The target is bacterial Archease.

Target sequence: MKGFELFDHTADVGIRATGRDLAEAFGNVARGMFSVIAELDAIAPRETHQVSITAPDQEALVVDWLNELLYLFEVEGLLFSQFAVELLGDRELRATCSGEPVAPGRHHIKTGVKAATYHGLQVGRNDGWHIQVILDI

Starting minibinder sequence: LKAKIRRLKRQIRSTRRQILQKYKEGQTAENNRIIDILFVKFDALVIQYHAAKAELARLEAALHHQ

Structure prediction before any mutation:
């Protein structure tokens, strides 16, 4: 069970992620985003990076989480494949993100992601937690 | 050079936050035009950032060979 599914949304791509708790869903939506960017299985979890996010609410926390990961990819050249997420209430996230720098001979960059958006954003509980997000590509 | 890199990082983060705020306000034709303008600015900043990072790496490599 990979914990996420991709779906088409007009010219964009959506992610629907699940988890037994919300922290797992946060990790799985991030894995979903990197599966759009690259071949997820080609990203070795060789290095760790710590991410800390504070946001005014749970929806903003999801959006800020994904867009910080996009920043690390676009600006620092880092690909991630594993996420250990800790939620501190509904407004703070800490995560250990495991991955590696982009290696042109090993990583195939598939799709450019411009942003994770508020459009169609869902965070909810139905037999577990789910997060749905639309990526602007 | 290091100061320029720090400034570019701040500008990149600020521009992305503006883009996210416009998405949150809704995807009207007007907001989509503003988002497009902001992405042009964002892309230009990222190009400048990578150019500055490459220059710094080149200068540091030259010093390492001494």
């Amino acid at each position: 069970m990979k914990g996420f599914e991709l779906f088409d949304h007009t010219a964009d791509v959506g992610i629907r992620a699940t988890g037994r708790d919300l922290a797992e869903a946060f990790g799985n939506v991030a894995r979903g985003m990197f599966s759009v960017i690259a071949e997820l299985d080609a990203i070795a979890p060789r290095e760790t990076h710590q991410v800390s996010i504070t946001a005014p609410d749970q929806e903003a926390l999801v959006v800020d989480w994904l867009n910080e990961l996009l920043y690390l990819f676009e600006v620092e050249g880092l690909l991630f494949s594993q996420f250990a997420v800790e939620l501190l209430g509904d407004r703070e996230l800490r995560a250990t993100c495991s991955g590696e720098p982009v290696a042109p001979g090993r990583h195939h960059i598939k799709t450019g992601v411009k942003a994770a958006t508020y459009h169609g954003l869902q965070v909810g509980r139905n037999d577990g937690w789910h997060i749905q997000v639309i990526l602007d590509i | 050079l290091k100061a320029k890199i720090r400034r570019l990082k701040r500008q990149i983060r600020s521009t992305r936050r503006q883009i996210l705020q416009k998405y949150k306000e809704g995807q009207t034709a007007e907001n989509n035009r503003i988002i497009d303008i902001l992405f042009v600015k964002f892309d230009a900043l990222v190009i400048q950032y990578h150019a500055a990072k490459a220059e710094l790496a080149r200068l540091e490599a030259a010093l390492h060979h001494q």

All structures and binding outcomes described here are computed predictions, and none comes from an experiment.

## Design 1: Y23V

Y23, on binder helix 1, lies against target T117 and D136 and hydrogen-bonds to the latter. Replacing it with valine is predicted to be harmless but no improvement, so the parent sequence stays. V23 reaches only T117. Elsewhere, binder I12 loses its packing and R13 its salt bridge, while binder D36 pairs with target K114 and binder R16 gains contacts, which may offset the losses.

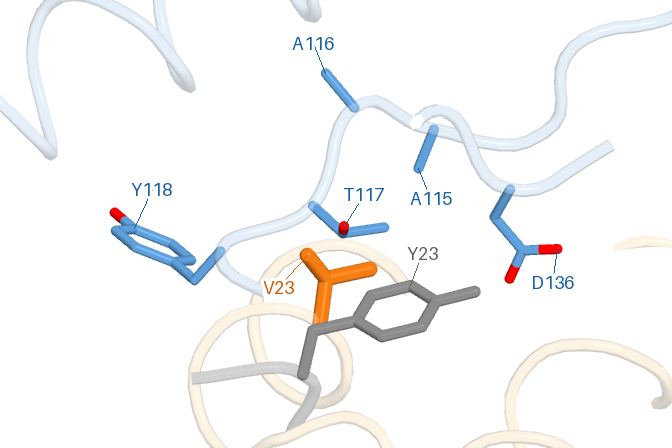
Y23V near target T117 and D136, with the old side chain gray, the new one orange and target residues blue. Dashes in these pictures mark polar contacts in a single prediction; the discussion ignores those that don't recur across predictions.

## Design 2: L20Y

One turn back along helix 1, L20 rests on target V63 and N67. With tyrosine here, the design ranks far higher and becomes the parent sequence. Y20 stays against N67 and hydrogen-bonds to its backbone, which a leucine side chain cannot do. That bond may contribute, as may new packing of binder Y23 on target A115, binder F42 on target V75 and binder R16 on target Y71, although R16 gives up other contacts.

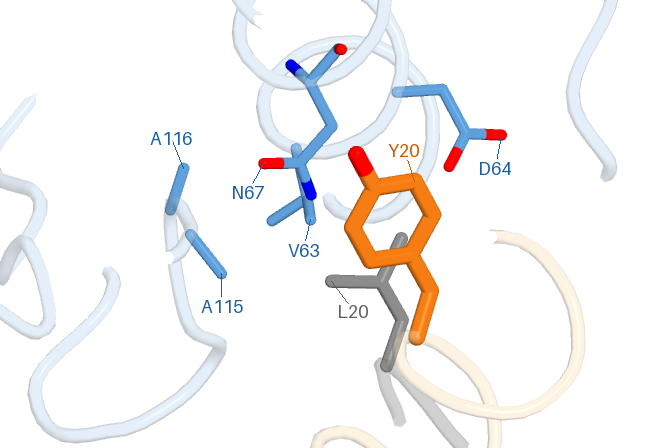
L20Y beside target V63, D64 and N67.

## Design 3: R16N and V46T

Binder R16 bonds to the backbone of target N67, leans on Y71 and forms a salt bridge with E74. V46, on helix 2, only grazes target E74 and V75. The pair of mutations is predicted to be very harmful, and the binder can no longer be placed reliably. Asparagine is probably too short to cover the surface that arginine spans, but V46T could share the blame.

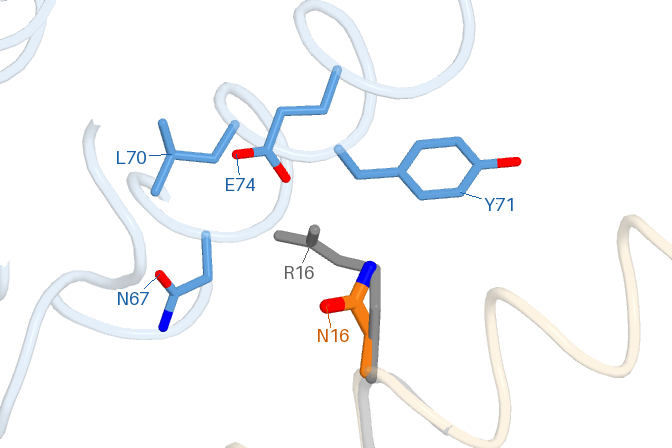
R16N overlaid on the parent's pose, near target N67, Y71 and E74.

## Design 4: D43A

D43 sits on binder helix 2 without any lasting contact with the target. Trimming it to alanine leaves the ranking about level, and the mutation is not kept. A43 makes no steady contact either, suggesting that this carboxylate matters little to the interface.

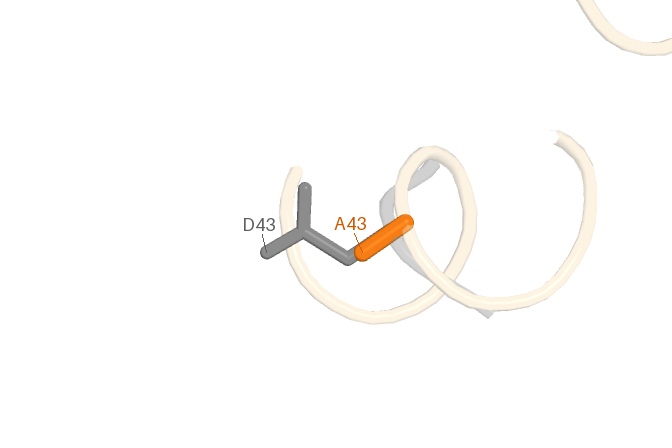
D43A, with no target residue near enough to show.

## Design 5: R13F and K53H

Both original residues pair with acids on the target: R13 on helix 1 with E68, and K53 on helix 2 with E76. R13 also lies along target Y71. The double mutant is predicted to bind worse. Neither new ring engages the target steadily, and binder R16 switches its salt bridge from target E74 to E68. Removing positive charge opposite an acidic helix is a plausible cause, though the mutations cannot be judged separately.

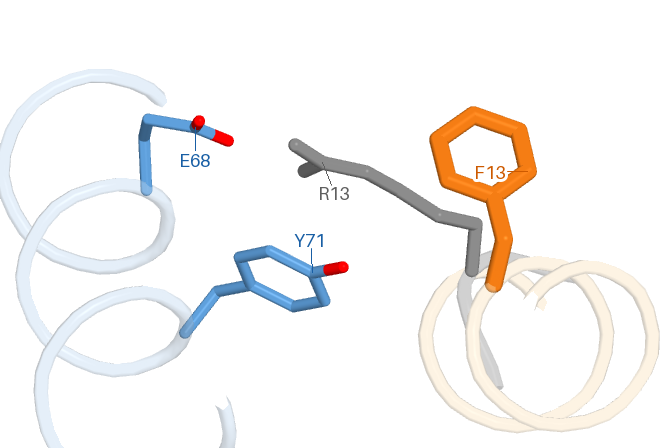
R13F facing target E68 and Y71.

## Design 6: I12A

I12, on binder helix 1, makes hydrophobic contact with target Y71 and V75. Alanine ranks about the same, leaving the parent sequence unchanged. A12 hardly reaches Y71, but binder F42 now touches that ring and may make up for the missing bulk.

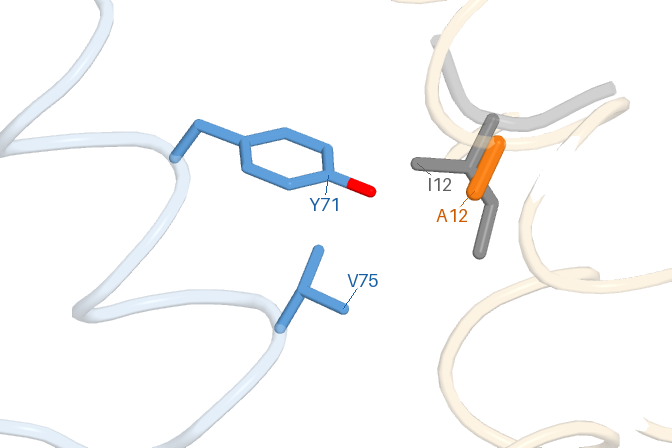
I12A next to target Y71 and V75.

## Design 7: Y23H

In the current parent sequence, Y23 covers target A115, T117 and D136 and hydrogen-bonds to D136. Predicted binding is much worse with histidine. No dependable bound arrangement emerges, so there are no new contacts to read. The smaller, more polar ring may be unable to fill the same space while reaching the aspartate.

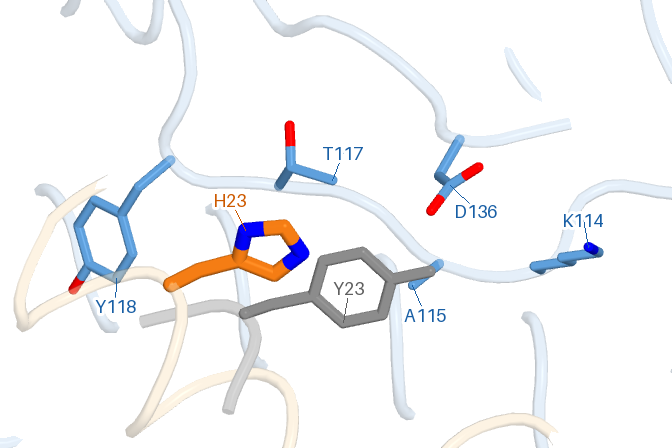
Y23H among target A115, T117 and D136.

## Design 8: Q27R

Q27, in the loop between the binder's helices, just brushes target T117, H119 and D136. Arginine makes little difference to the ranking and is not carried forward. R27 does form a salt bridge with D136. At the rim of an interface, such a pair may barely repay the cost of shedding water and immobilizing a long side chain.

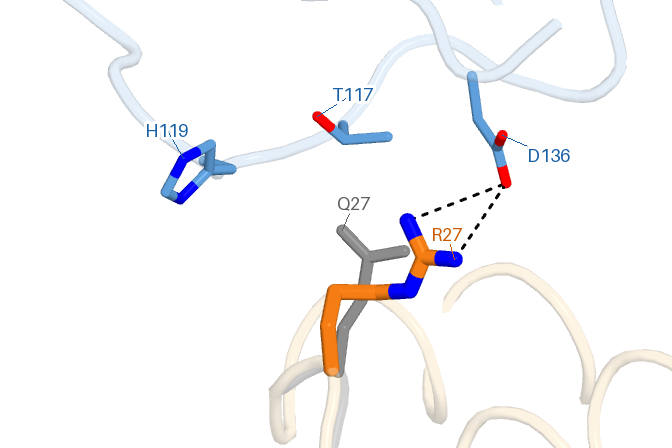
Q27R near target T117, H119 and D136.

## Design 9: F39M and K53Y

On binder helix 2, F39 lies against target K114, and K53 pairs with target E76. Together these mutations are predicted to be harmful. M39 still touches K114, Y53 finds no steady partner, and binder R16 comes off target Y71. A flat ring may support the lysine's hydrocarbon stem better than methionine does, but the change at position 53 could also be responsible.

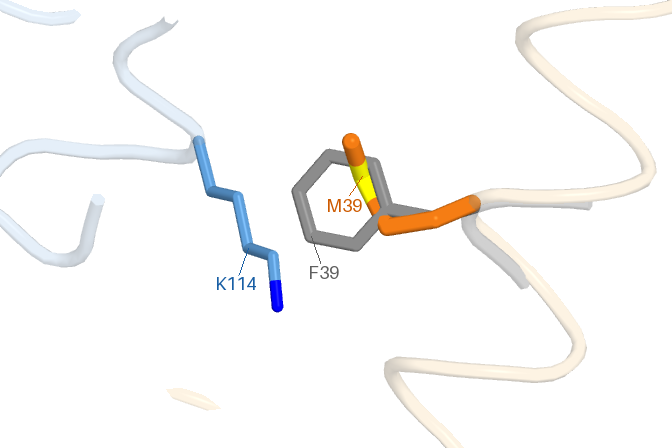
F39M against target K114.

## Design 10: Y23V

The valine mutation returns, now in a parent sequence containing Y20, where Y23 contacts target A115, T117 and D136. This time the design ranks far lower. V23 retains only T117, and binder R16 trades its packing on target Y71 for a bond to the backbone of target K114. The arrangement with Y20 seems to depend on Y23 more than the starting one did, so tolerance in one background need not transfer to another.

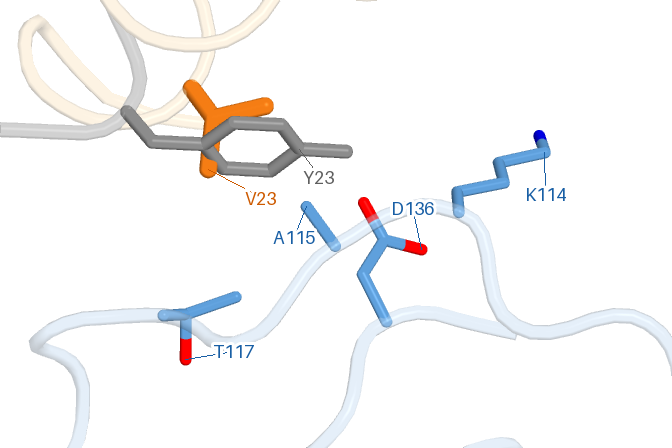
Y23V with target K114, A115, T117 and D136.

## Design 11: Q27H

Histidine replaces the binder's loop glutamine, which skims target T117, H119 and D136. The result ranks lower than the parent sequence. H27 has no persistent contact, but Q27 had little to lose, so the contacts do not really explain the drop.

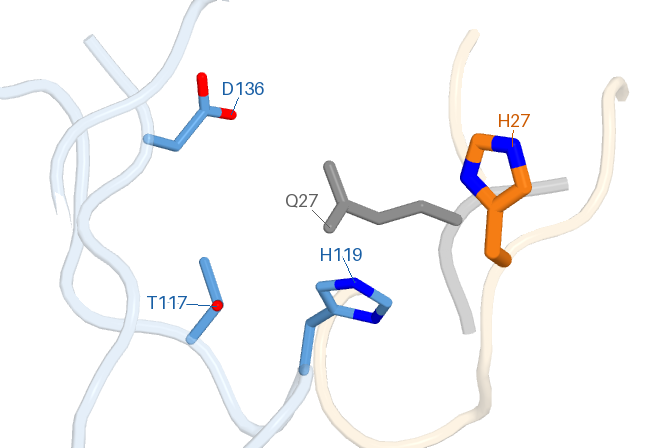
Q27H beside target T117, H119 and D136.

## Design 12: R16W and K53M

Binder R16 contacts target Y71 and the N67 backbone and pairs with E74, while binder K53 pairs with target E76. This design is predicted to bind better, and both mutations enter the parent sequence. W16 spreads over target N67, L70 and Y71, whereas M53 has no steady contact. Both salt bridges are gone, as is the bond from binder Y20 to the target backbone. Burying the broad indole against the target helix is the likeliest source of the gain, although neither mutation is tested alone.

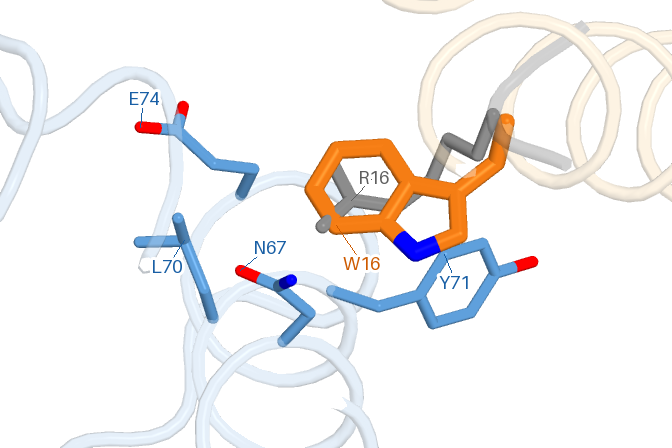
R16W over target N67, L70, Y71 and E74.

## Design 13: R13H

Binder R13 still pairs with target E68 and runs alongside Y71. Histidine in its place is predicted to be very harmful. H13 scarcely meets Y71, the salt bridge disappears, and binder Y49 loses its hydrogen bond to target E76. Short and mostly uncharged at neutral pH, histidine probably lacks both the reach and the charge this site favors.

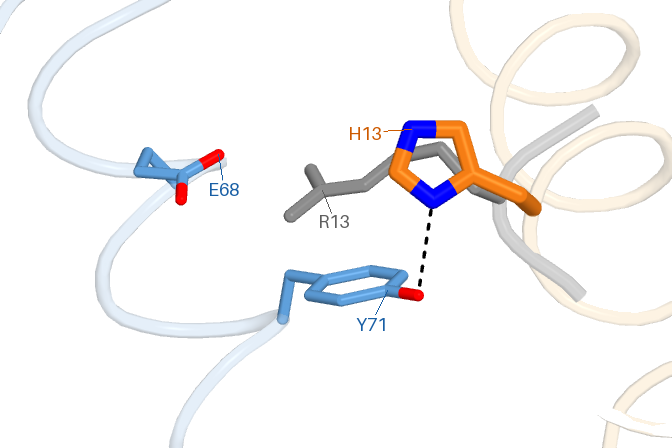
R13H opposite target E68 and Y71.

## Design 14: Y20L

This mutation restores the binder's original leucine in place of Y20, which now simply rests on target N67. The reversion is predicted to be helpful and gives the next parent sequence. L20 touches the same residue, so the contacts alone offer no explanation. One possibility is that tyrosine, having lost its hydrogen bond, is needlessly bulky one turn from W16. The preferred residue here appears to depend on its neighbors.

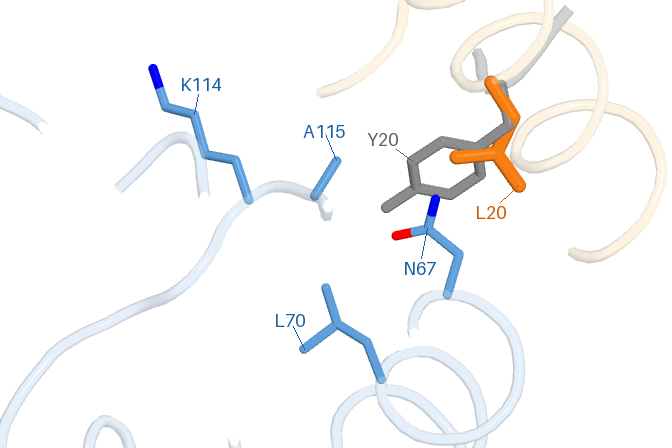
Y20L near target N67, L70 and A115.

## Design 15: R13E

Glutamate reverses the charge of binder R13, the partner of target E68 and Y71. The design falls far down the ranking, and modelling finds no convincing placement for it. Repulsion from E68 is a likely reason. Together with the histidine and phenylalanine designs, this points to a preference for a long, positive side chain.

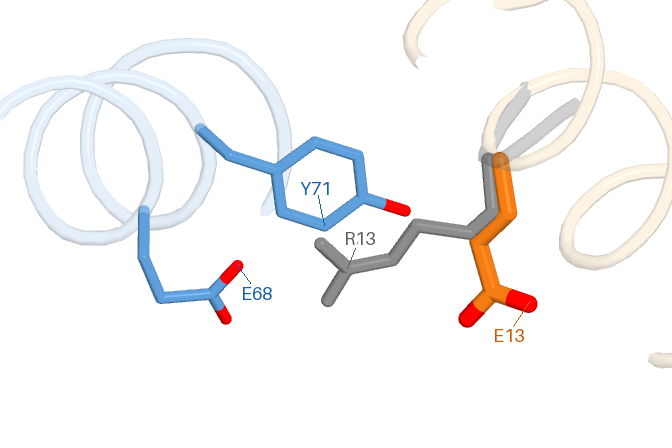
R13E superimposed on the parent's pose, beside target E68 and Y71.

## Design 16: L20K

Binder L20 sits against target N67. Lysine is predicted to bind about equally well, so leucine stays. K20 keeps the N67 contact, presumably through its methylene chain. Binder W16 gains a bond to the N67 backbone but leaves target L70, binder K9 pairs with target E76, and binder F42 leaves target E74. These shifts may roughly cancel.

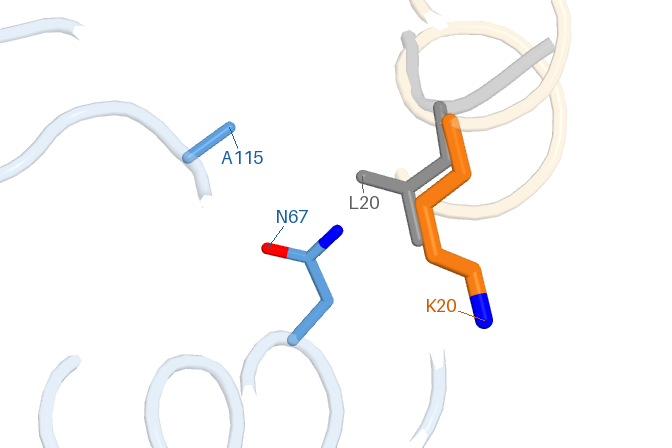
L20K alongside target N67 and A115.

## Design 17: F42N

F42, on binder helix 2, covers target E74 and V75. Swapping in asparagine lowers the ranking. N42 holds no steady contact, and binder I12 also loses its hold on target Y71 and V75, though binder K9 gains a salt bridge to target E76. F42 and I12 probably form a shared hydrophobic patch that a small polar residue cannot maintain.

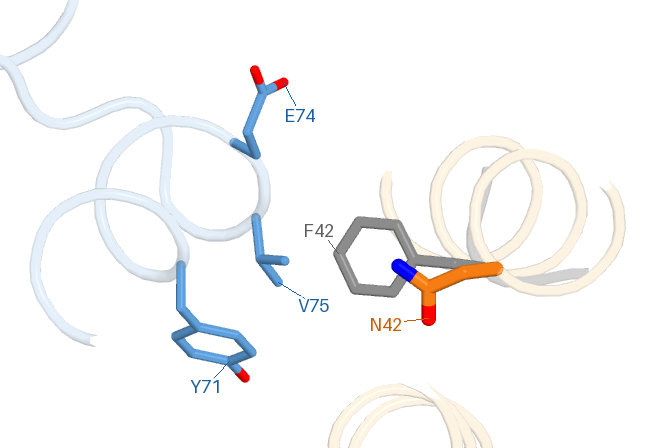
F42N near target Y71, E74 and V75.

## Design 18: K24F

Near the end of binder helix 1, K24 lies against Y118 in a target loop. With phenylalanine, predicted binding is far worse, and the binder's position becomes uncertain. A flexible lysine may drape over the tyrosine with its charge left in water, where a rigid ring would not fit, but no reliable structure confirms this.

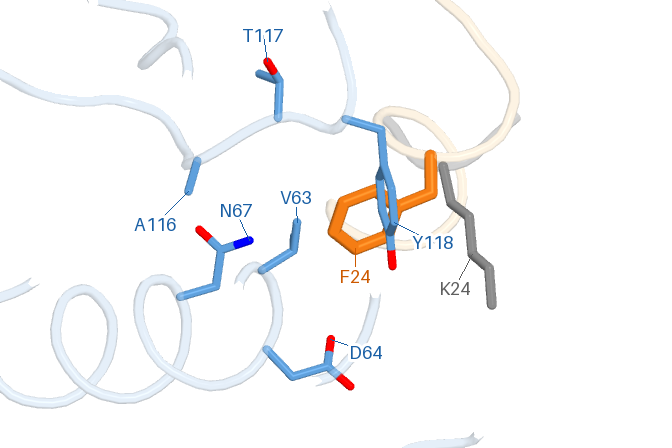
K24F laid onto the parent's pose, near target T117 and Y118.

## The final sequence

The best design overall is design 14, which ranks far higher than the start and has a confidently predicted interface. Because position 20 returns to leucine, it differs from the start only by R16W and K53M.

Final sequence: LKAKIRRLKRQIRSTWRQILQKYKEGQTAENNRIIDILFVKFDALVIQYHAAMAELARLEAALHHQ

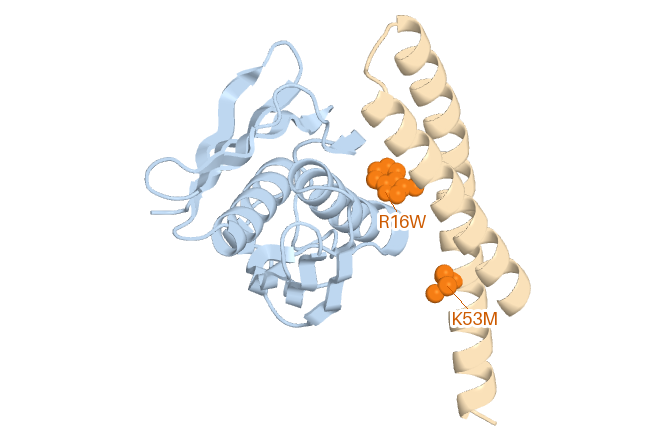
The final complex, with the target pale blue, the binder pale orange and the R16W and K53M side chains as orange spheres.

## What the predictions favor

Along the target helix that carries N67, E68, L70 and Y71, the predictions favor arginine at binder position 13 and a large side chain at 16. R13 supplies both a charge for E68 and a stem for Y71. At 16, the best design has tryptophan covering N67, L70 and Y71, though it arrives together with M53. In that background, leucine or lysine suits position 20, while tyrosine is favored over leucine in the earlier background with R16.

Further along binder helix 1, tyrosine is preferred at 23, where it spans target A115 and T117 and bonds to D136, and lysine at 24 suits target Y118. On helix 2, F42 provides hydrophobic cover for target V75. The best design also retains F39 against target K114, and Y49 and H50 around target V75 and E76, although none of these is tested alone.

Binder positions 12 and 43 tolerate alanine. Salt bridges are not equally valuable: adding one at 27 brings no predicted gain, and the best design does without those at 16 and 53. The changes to avoid are an acid or a ring at 13, a smaller residue at 23, phenylalanine at 24, histidine at 27, and a short polar side chain at 42 or, probably, at 16.